Substitutions in a nanobody modelled against a DUF1330 domain-containing protein

An arginine on a strand of the target, within reach of acidic and aromatic binder side chains alike, distinguished this site on a DUF1330 domain-containing protein from unclassified Paracoccaceae. Beside it ran a helical surface that mixed acidic and nonpolar residues. All structures and binding outcomes described here came from computation, not from experiment.

Target sequence: MRGVLMKKAYGIVVYESILDEAKLEAYVELAPKAFDKYGAKFLTRGYPSVLKENARNERTVVVEFPSVEQAEAFYESDEYQLALEALGDGAVRSYKICEAF

Starting nanobody: QVQLVESGGGSVQAGGSLRLSCAASGSTSSIHVMGWFRQAPGKEREGVAALSVRRGKTYYANSVKGRFTVSLDNAKNTVYLQMNSLKPEDTALYYCAALRDEFFSLSHARYFQYWGQGTQVTVSA

Folding the sequences together gives this model.
Amino acid sequence: MRGVLMKKAYGIVVYESILDEAKLEAYVELAPKAFDKYGAKFLTRGYPSVLKENARNERTVVVEFPSVEQAEAFYESDEYQLALEALGDGAVRSYKICEAF
Amino acid sequence: QVQLVESGGGSVQAGGSLRLSCAASGSTSSIHVMGWFRQAPGKEREGVAALSVRRGKTYYANSVKGRFTVSLDNAKNTVYLQMNSLKPEDTALYYCAALRDEFFSLSHARYFQYWGQGTQVTVSA
């Protein structure tokens, strides 16, 4: 019942730099287990098609989750944390979780 | 919009060869990876091969390594899959796929953004 009443949430990931492509590749192999477990859906993923103002041409990812609770549980999950360990210092990025309007 | 059109499928006996083509059209300027997936009846879609345009790096599923070669003709925006030493297990609908990212996994089709309609490959014993 609560899941039906909850608003969706978005994991918004904006990359600043990629320092080690092999570490990022390792992260990409591991992260899907967590995405599958928490109902995650990519809304966009990759390099921007259009840049405006001070935007950097760096990867931007928006992932939709069923709720803020699921989005946070995903981030803190053992599966995702294992992927983050593989990423290590291979990228600098911001990660925000925002609730849908 | 990006449109992917596959061709070159067909029937062949085991041990034979086929070459698949996938022409990309539309807003292709930021397509970074092109590749091939396949789906056999009753099975999930699986990654076969891919090529990173910028990095020049190729990726293969273990089941096709040494038999299949992916390549790109930049001038024609066309990716190819040369399939040699074909086996009955290679029978499937083959899909061209593409994405605007450099980082992906052939094990996870969810990373691919654009898909063709598929071309059938049938390998008889």

Residues were numbered sequentially along each chain, not by an antibody scheme. In the starting model, the binder's CDR3 met that arginine, Arg45, and extended across the target's helical surface from Glu21 to Asp36. CDR1 touched target Tyr47, and CDR2 paired with target Glu21 and Glu25. Each variant carried one binder substitution and was compared with the baseline, the best design up to that point.

1. F104V, in CDR3, ranked worse, and the starting design remained the baseline. Phe104 had only grazed target Val28 and Arg45, and valine kept just the light contact with Val28. Elsewhere, binder Tyr59 gained a hydrogen bond to target Glu25 and binder Ser105 settled against target Glu29, so the contacts did not readily explain the decline.

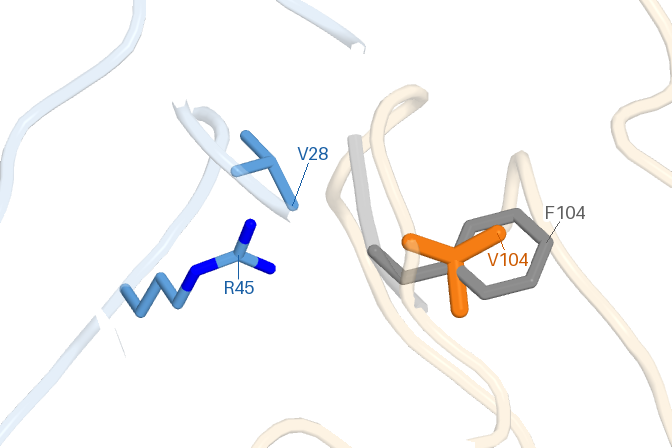
F104V near target Val28 and Arg45, with the old side chain in gray, the new one in orange and target residues in blue. In every panel, a dashed line is a polar contact in that particular model; the description keeps to bonds found in a majority of the models.

2. H32R, in CDR1, was predicted to be beneficial and was carried forward. Arginine lay against target Tyr47 as histidine had, while binder Arg55 lost its salt bridge to target Glu25. A long cationic side chain may suit the tyrosine ring better, although no new contact accounted for the gain.

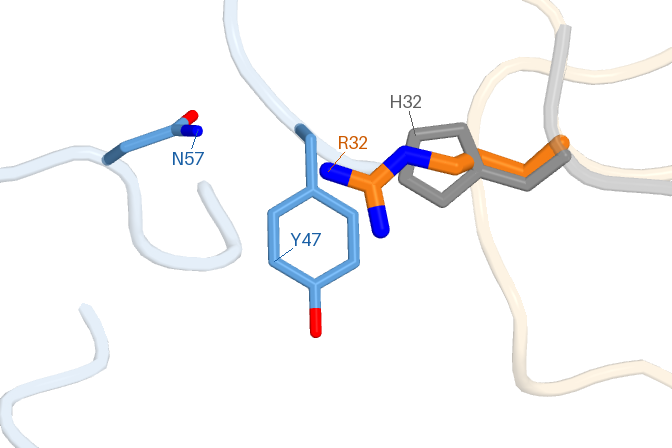
H32R with target Tyr47 and Asn57.

3. R55H, in CDR2, ranked about level with the H32R baseline and was not kept. Arg55 had formed a salt bridge with target Glu21, whereas histidine found no stable partner. That ion pair therefore appeared to contribute little.

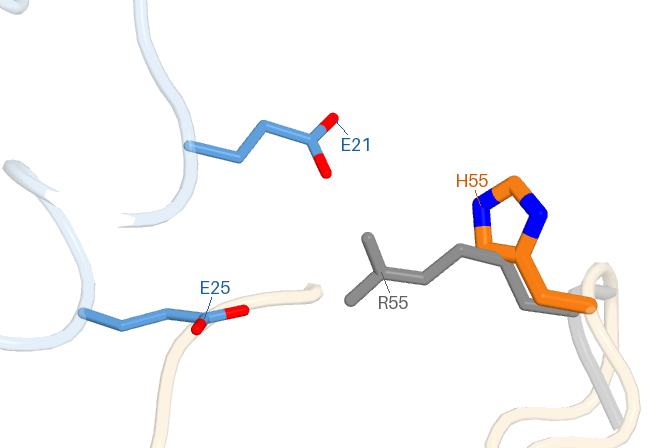
R55H with target Glu21 and Glu25.

4. H108Y, in CDR3, was computed to be favorable and joined H32R in the baseline. Histidine had rested on target Pro32; tyrosine kept that contact and also reached target Asp36, packing against it and forming a hydrogen bond. Binder Arg110 left target Phe42 but recovered the hydrogen bond to the target's Ala40 backbone seen at the start. The longer, hydroxyl-tipped side chain probably helped by spanning nonpolar and acidic parts of the helix.

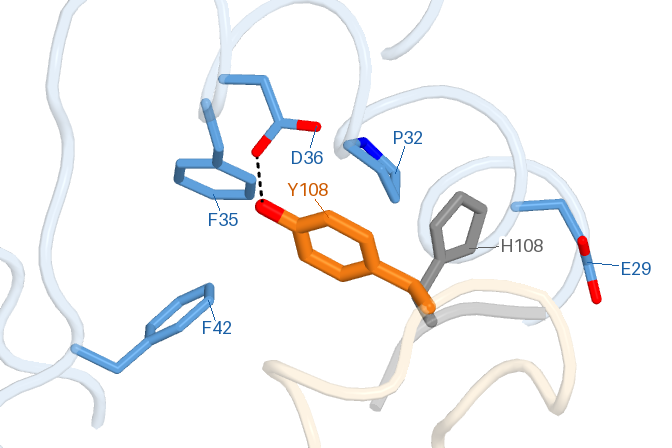
H108Y with target residues including Pro32, Phe35 and Asp36.

5. R110G, in CDR3, was expected to hurt and was discarded. Arginine's salt bridge to target Asp36 and hydrogen bond to the target's Ala40 backbone gave way to a faint contact with target Phe42. Binder Tyr108 also lost its hold on Asp36, although it and binder Tyr111 gained packing on target Phe35. The new packing apparently could not replace the polar network.

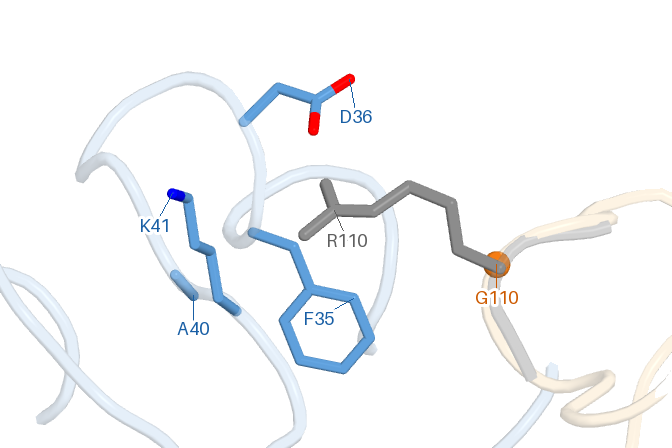
R110G with target Phe35, Asp36, Ala40 and Lys41.

6. F103Y, in CDR3, was predicted to be neutral, so phenylalanine stayed. Either ring nestled among target Ile18, Glu21, Leu24, Glu25 and Arg59, with the binder backbone hydrogen-bonded to target Arg45. Tyrosine added a hydrogen bond to Glu21, which perhaps only repaid the cost of removing water from its hydroxyl.

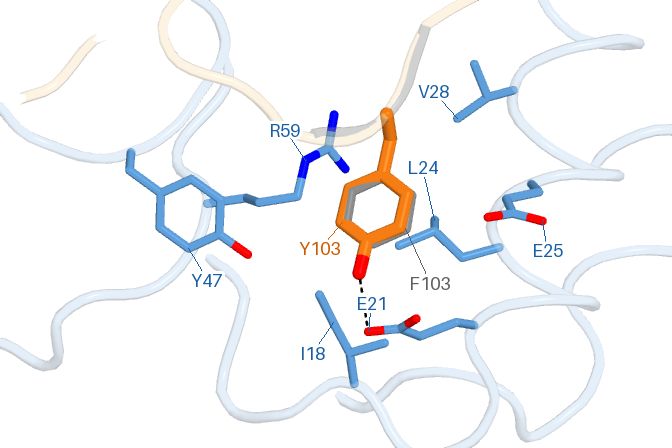
F103Y among target residues including Ile18, Glu21, Leu24 and Arg59.

7. Y111E, in CDR3, ranked far worse than the baseline. Tyrosine had packed against target Val28, Pro32, Phe42 and Arg45 and hydrogen-bonded to the Val28 backbone. Glutamate kept only Arg45, with which it formed a salt bridge, and packing shifted elsewhere in CDR3. Charge pairing seemed a poor exchange for a ring covering this largely nonpolar patch.

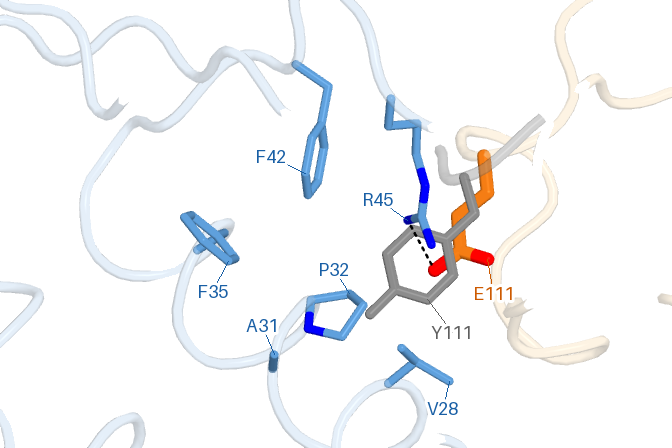
Y111E with target residues including Val28, Pro32, Phe42 and Arg45.

8. R55K left the ranking essentially unchanged and was not adopted. Lysine preserved the salt bridge from CDR2 to target Glu21. Since histidine had fared similarly without that bridge, the position appeared tolerant.

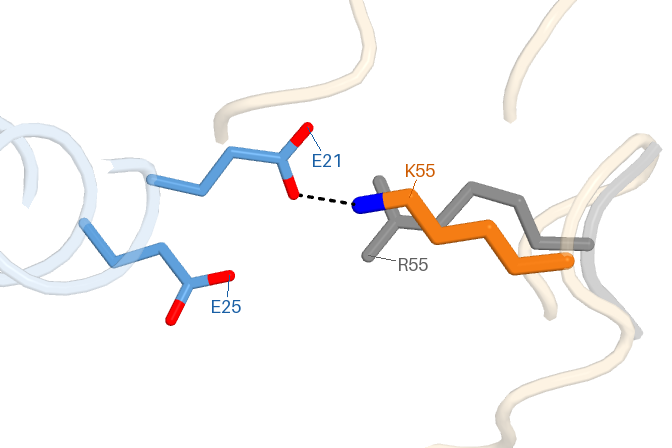
R55K with target Glu21 and Glu25.

9. D101E, in CDR3, was computed to be unfavorable, and aspartate was retained. Glutamate kept the salt bridges to target Arg45 and Arg59, but its packing moved from target Gly46 and Arg59 to Arg45, Gly46 and Tyr47. The main-chain hydrogen bond between binder Arg100 and target Tyr47 disappeared. The extra methylene may have displaced the loop even though the charge was conserved.

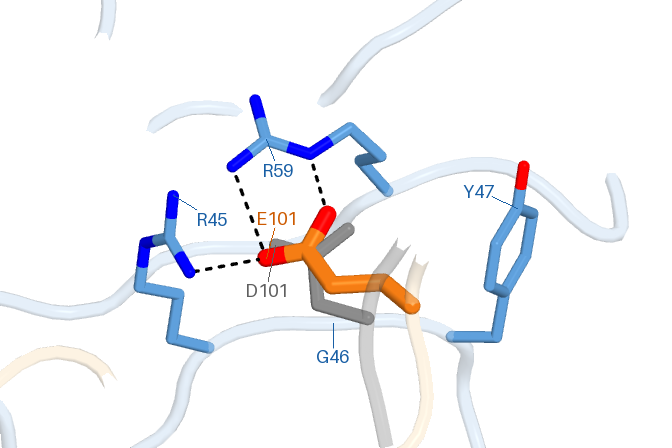
D101E with target Arg45, Gly46, Tyr47 and Arg59.

10. S105Y, in CDR3, ranked about the same as the baseline, which stood. Serine's hydrogen bond to target Glu29 was replaced by packing of the tyrosine against that residue. One interaction plausibly compensated for the other, and there seemed to be room for a large side chain.

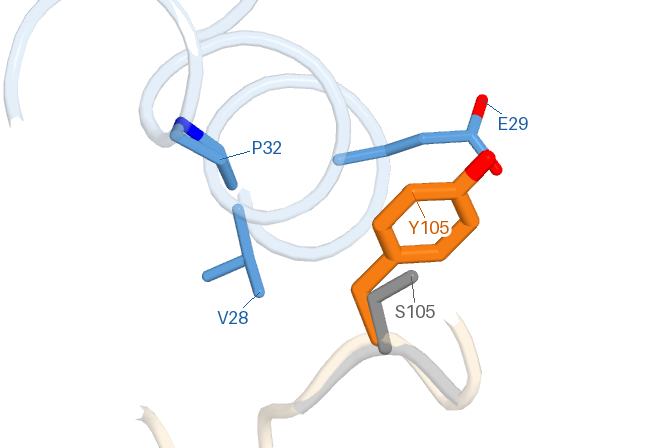
S105Y with target Val28, Glu29 and Pro32.

11. S105G was predicted to be strongly deleterious and was set aside. Glycine lost the hydrogen bond to target Glu29 and merely brushed that residue and target Val28, while binder Arg110 lost its bond to the target's Ala40 backbone. Because tyrosine had been tolerated without serine's hydrogen bond, added loop flexibility or the absence of any firm Glu29 contact was the likelier cause.

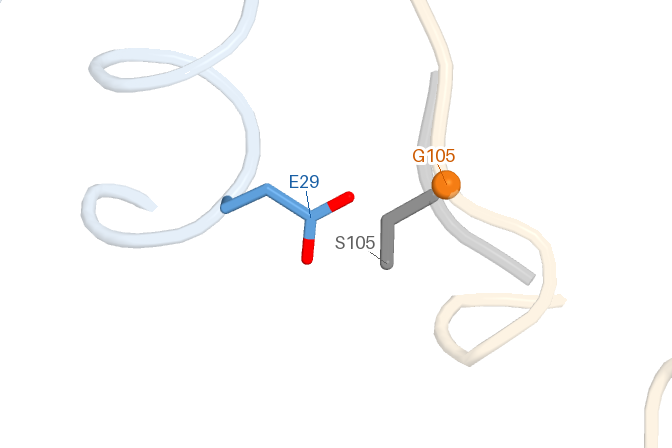
S105G with target Glu29.

12. R54Y, in CDR2, was expected neither to help nor to hurt, and was not kept. Neither arginine nor tyrosine made lasting contact with the target, consistent with a position outside the working interface.

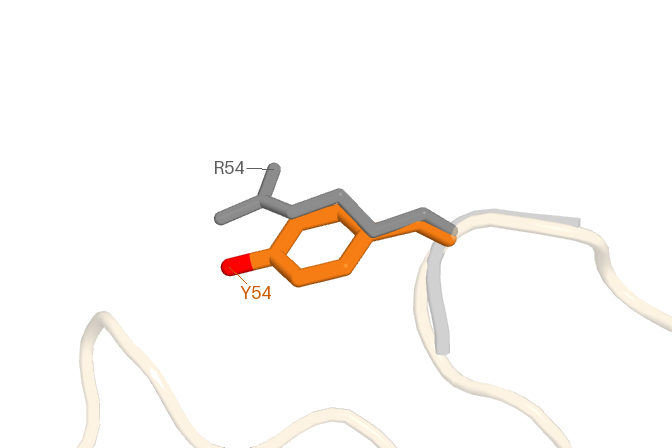
R54Y, with no target residue close enough to be drawn.

13. Y111W ranked far worse, leaving tyrosine in place. Tryptophan preserved the packing on target Val28, Pro32, Phe42 and Arg45 and added target Phe35, but lacked the hydrogen bond to the Val28 backbone. Glutamate had lost the same bond, suggesting that tyrosine's hydroxyl mattered, although the bulkier indole might also have fitted poorly.

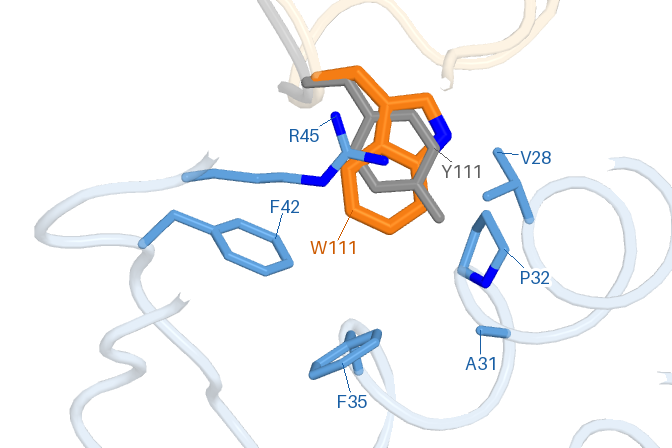
Y111W with target residues including Val28, Pro32, Phe35 and Phe42.

14. F103D was computed to be highly unfavorable and was dropped. Aspartate retained the backbone hydrogen bond to target Arg45 and the packing on target Leu24, but no longer reached target Ile18, Glu21, Glu25 or Arg59. It probably left the ring's space unfilled while placing negative charge near the glutamates. Together with the tolerance of tyrosine, this pointed to a preference for an aromatic ring.

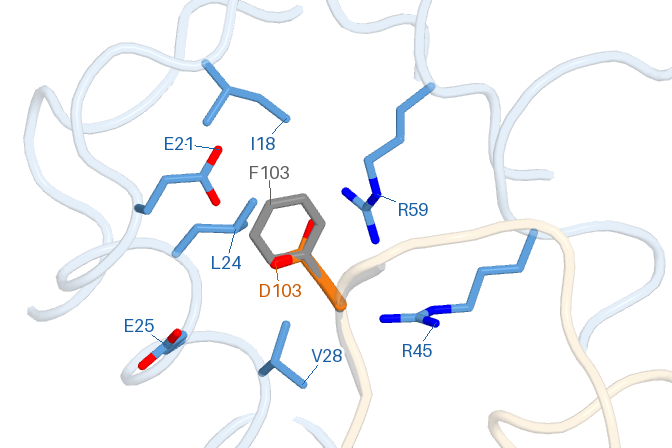
F103D among target residues including Ile18, Glu21, Leu24 and Glu25.

15. D101Y was expected to hurt greatly, and the baseline held. Tyrosine lay against target Gly46, Tyr47 and Arg59 without aspartate's salt bridges to Arg45 and Arg59. Binder Arg100 lost its main-chain bond to Tyr47, and binder Phe103 lost contact with target Ile18 and Arg59. A new hydrogen bond from binder Glu102 to Tyr47 apparently could not offset the lost charge and added bulk.

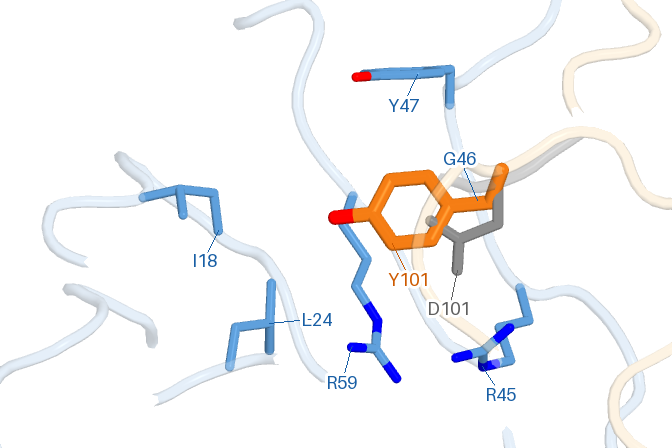
D101Y with target residues including Arg45, Gly46, Tyr47 and Arg59.

16. D101S ranked far below the baseline. Serine offered a hydrogen bond to target Arg59 in place of aspartate's salt bridges and packing, and binder Phe103 lost contact with target Glu25. That a small polar residue also fared badly implicated the missing charge, beyond any crowding.

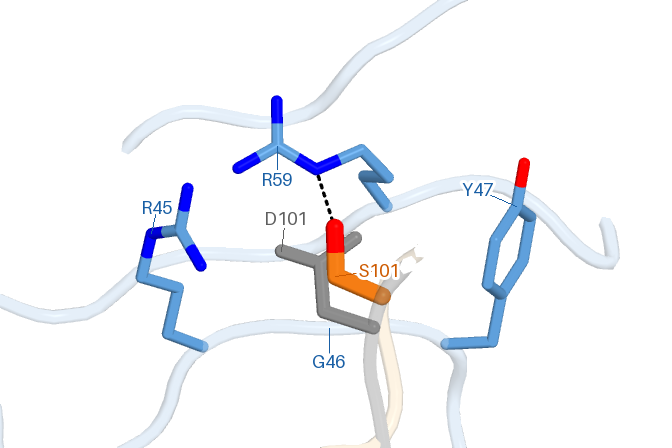
D101S with target Arg45, Gly46, Tyr47 and Arg59.

17. D101L was predicted to be severely deleterious and was not retained. Leucine packed against target Arg45, Gly46 and Arg59 but could form no salt bridge. Binder Arg100 again lost its main-chain bond to target Tyr47, and binder Phe103 parted from target Ile18. Nonpolar contact seemed unable to stand in for a carboxylate beside these arginines.

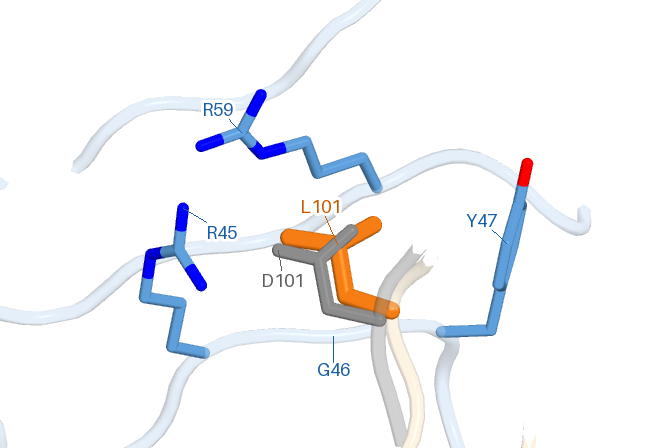
D101L with target Arg45, Gly46, Tyr47 and Arg59.

The best design overall was H32R/H108Y. It ranked far better than the starting nanobody, and its interface was predicted with confidence.

Final nanobody: QVQLVESGGGSVQAGGSLRLSCAASGSTSSIRVMGWFRQAPGKEREGVAALSVRRGKTYYANSVKGRFTVSLDNAKNTVYLQMNSLKPEDTALYYCAALRDEFFSLSYARYFQYWGQGTQVTVSA

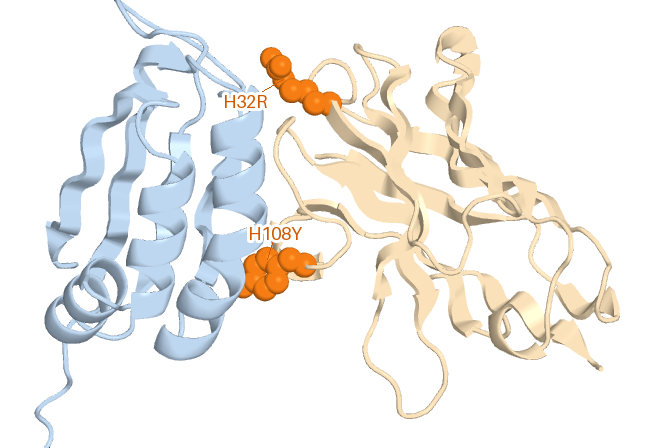
The whole final complex, with the target in pale blue, the binder in pale orange and the H32R/H108Y side chains as orange spheres.

The predictions favored an interface carried mainly by CDR3. Binder position 101 called for a short acidic side chain against target Arg45 and Arg59, and position 103 for phenylalanine or tyrosine beside target Ile18 and Leu24. At binder position 111, tyrosine was preferred, combining nonpolar packing with a hydrogen bond to the target's Val28 backbone. Binder Tyr108 and Arg110 were favored around target Asp36, serine or tyrosine at binder position 105 against target Glu29, and Arg32 of CDR1 against target Tyr47. CDR2 positions 54 and 55 were indifferent to the substitutions tried. The changes to avoid in the binder, by these predictions, were lengthening or neutralizing Asp101, putting an acid in place of the ring at 103 or 111, enlarging Tyr111 to tryptophan, and introducing glycine at 105 or 110.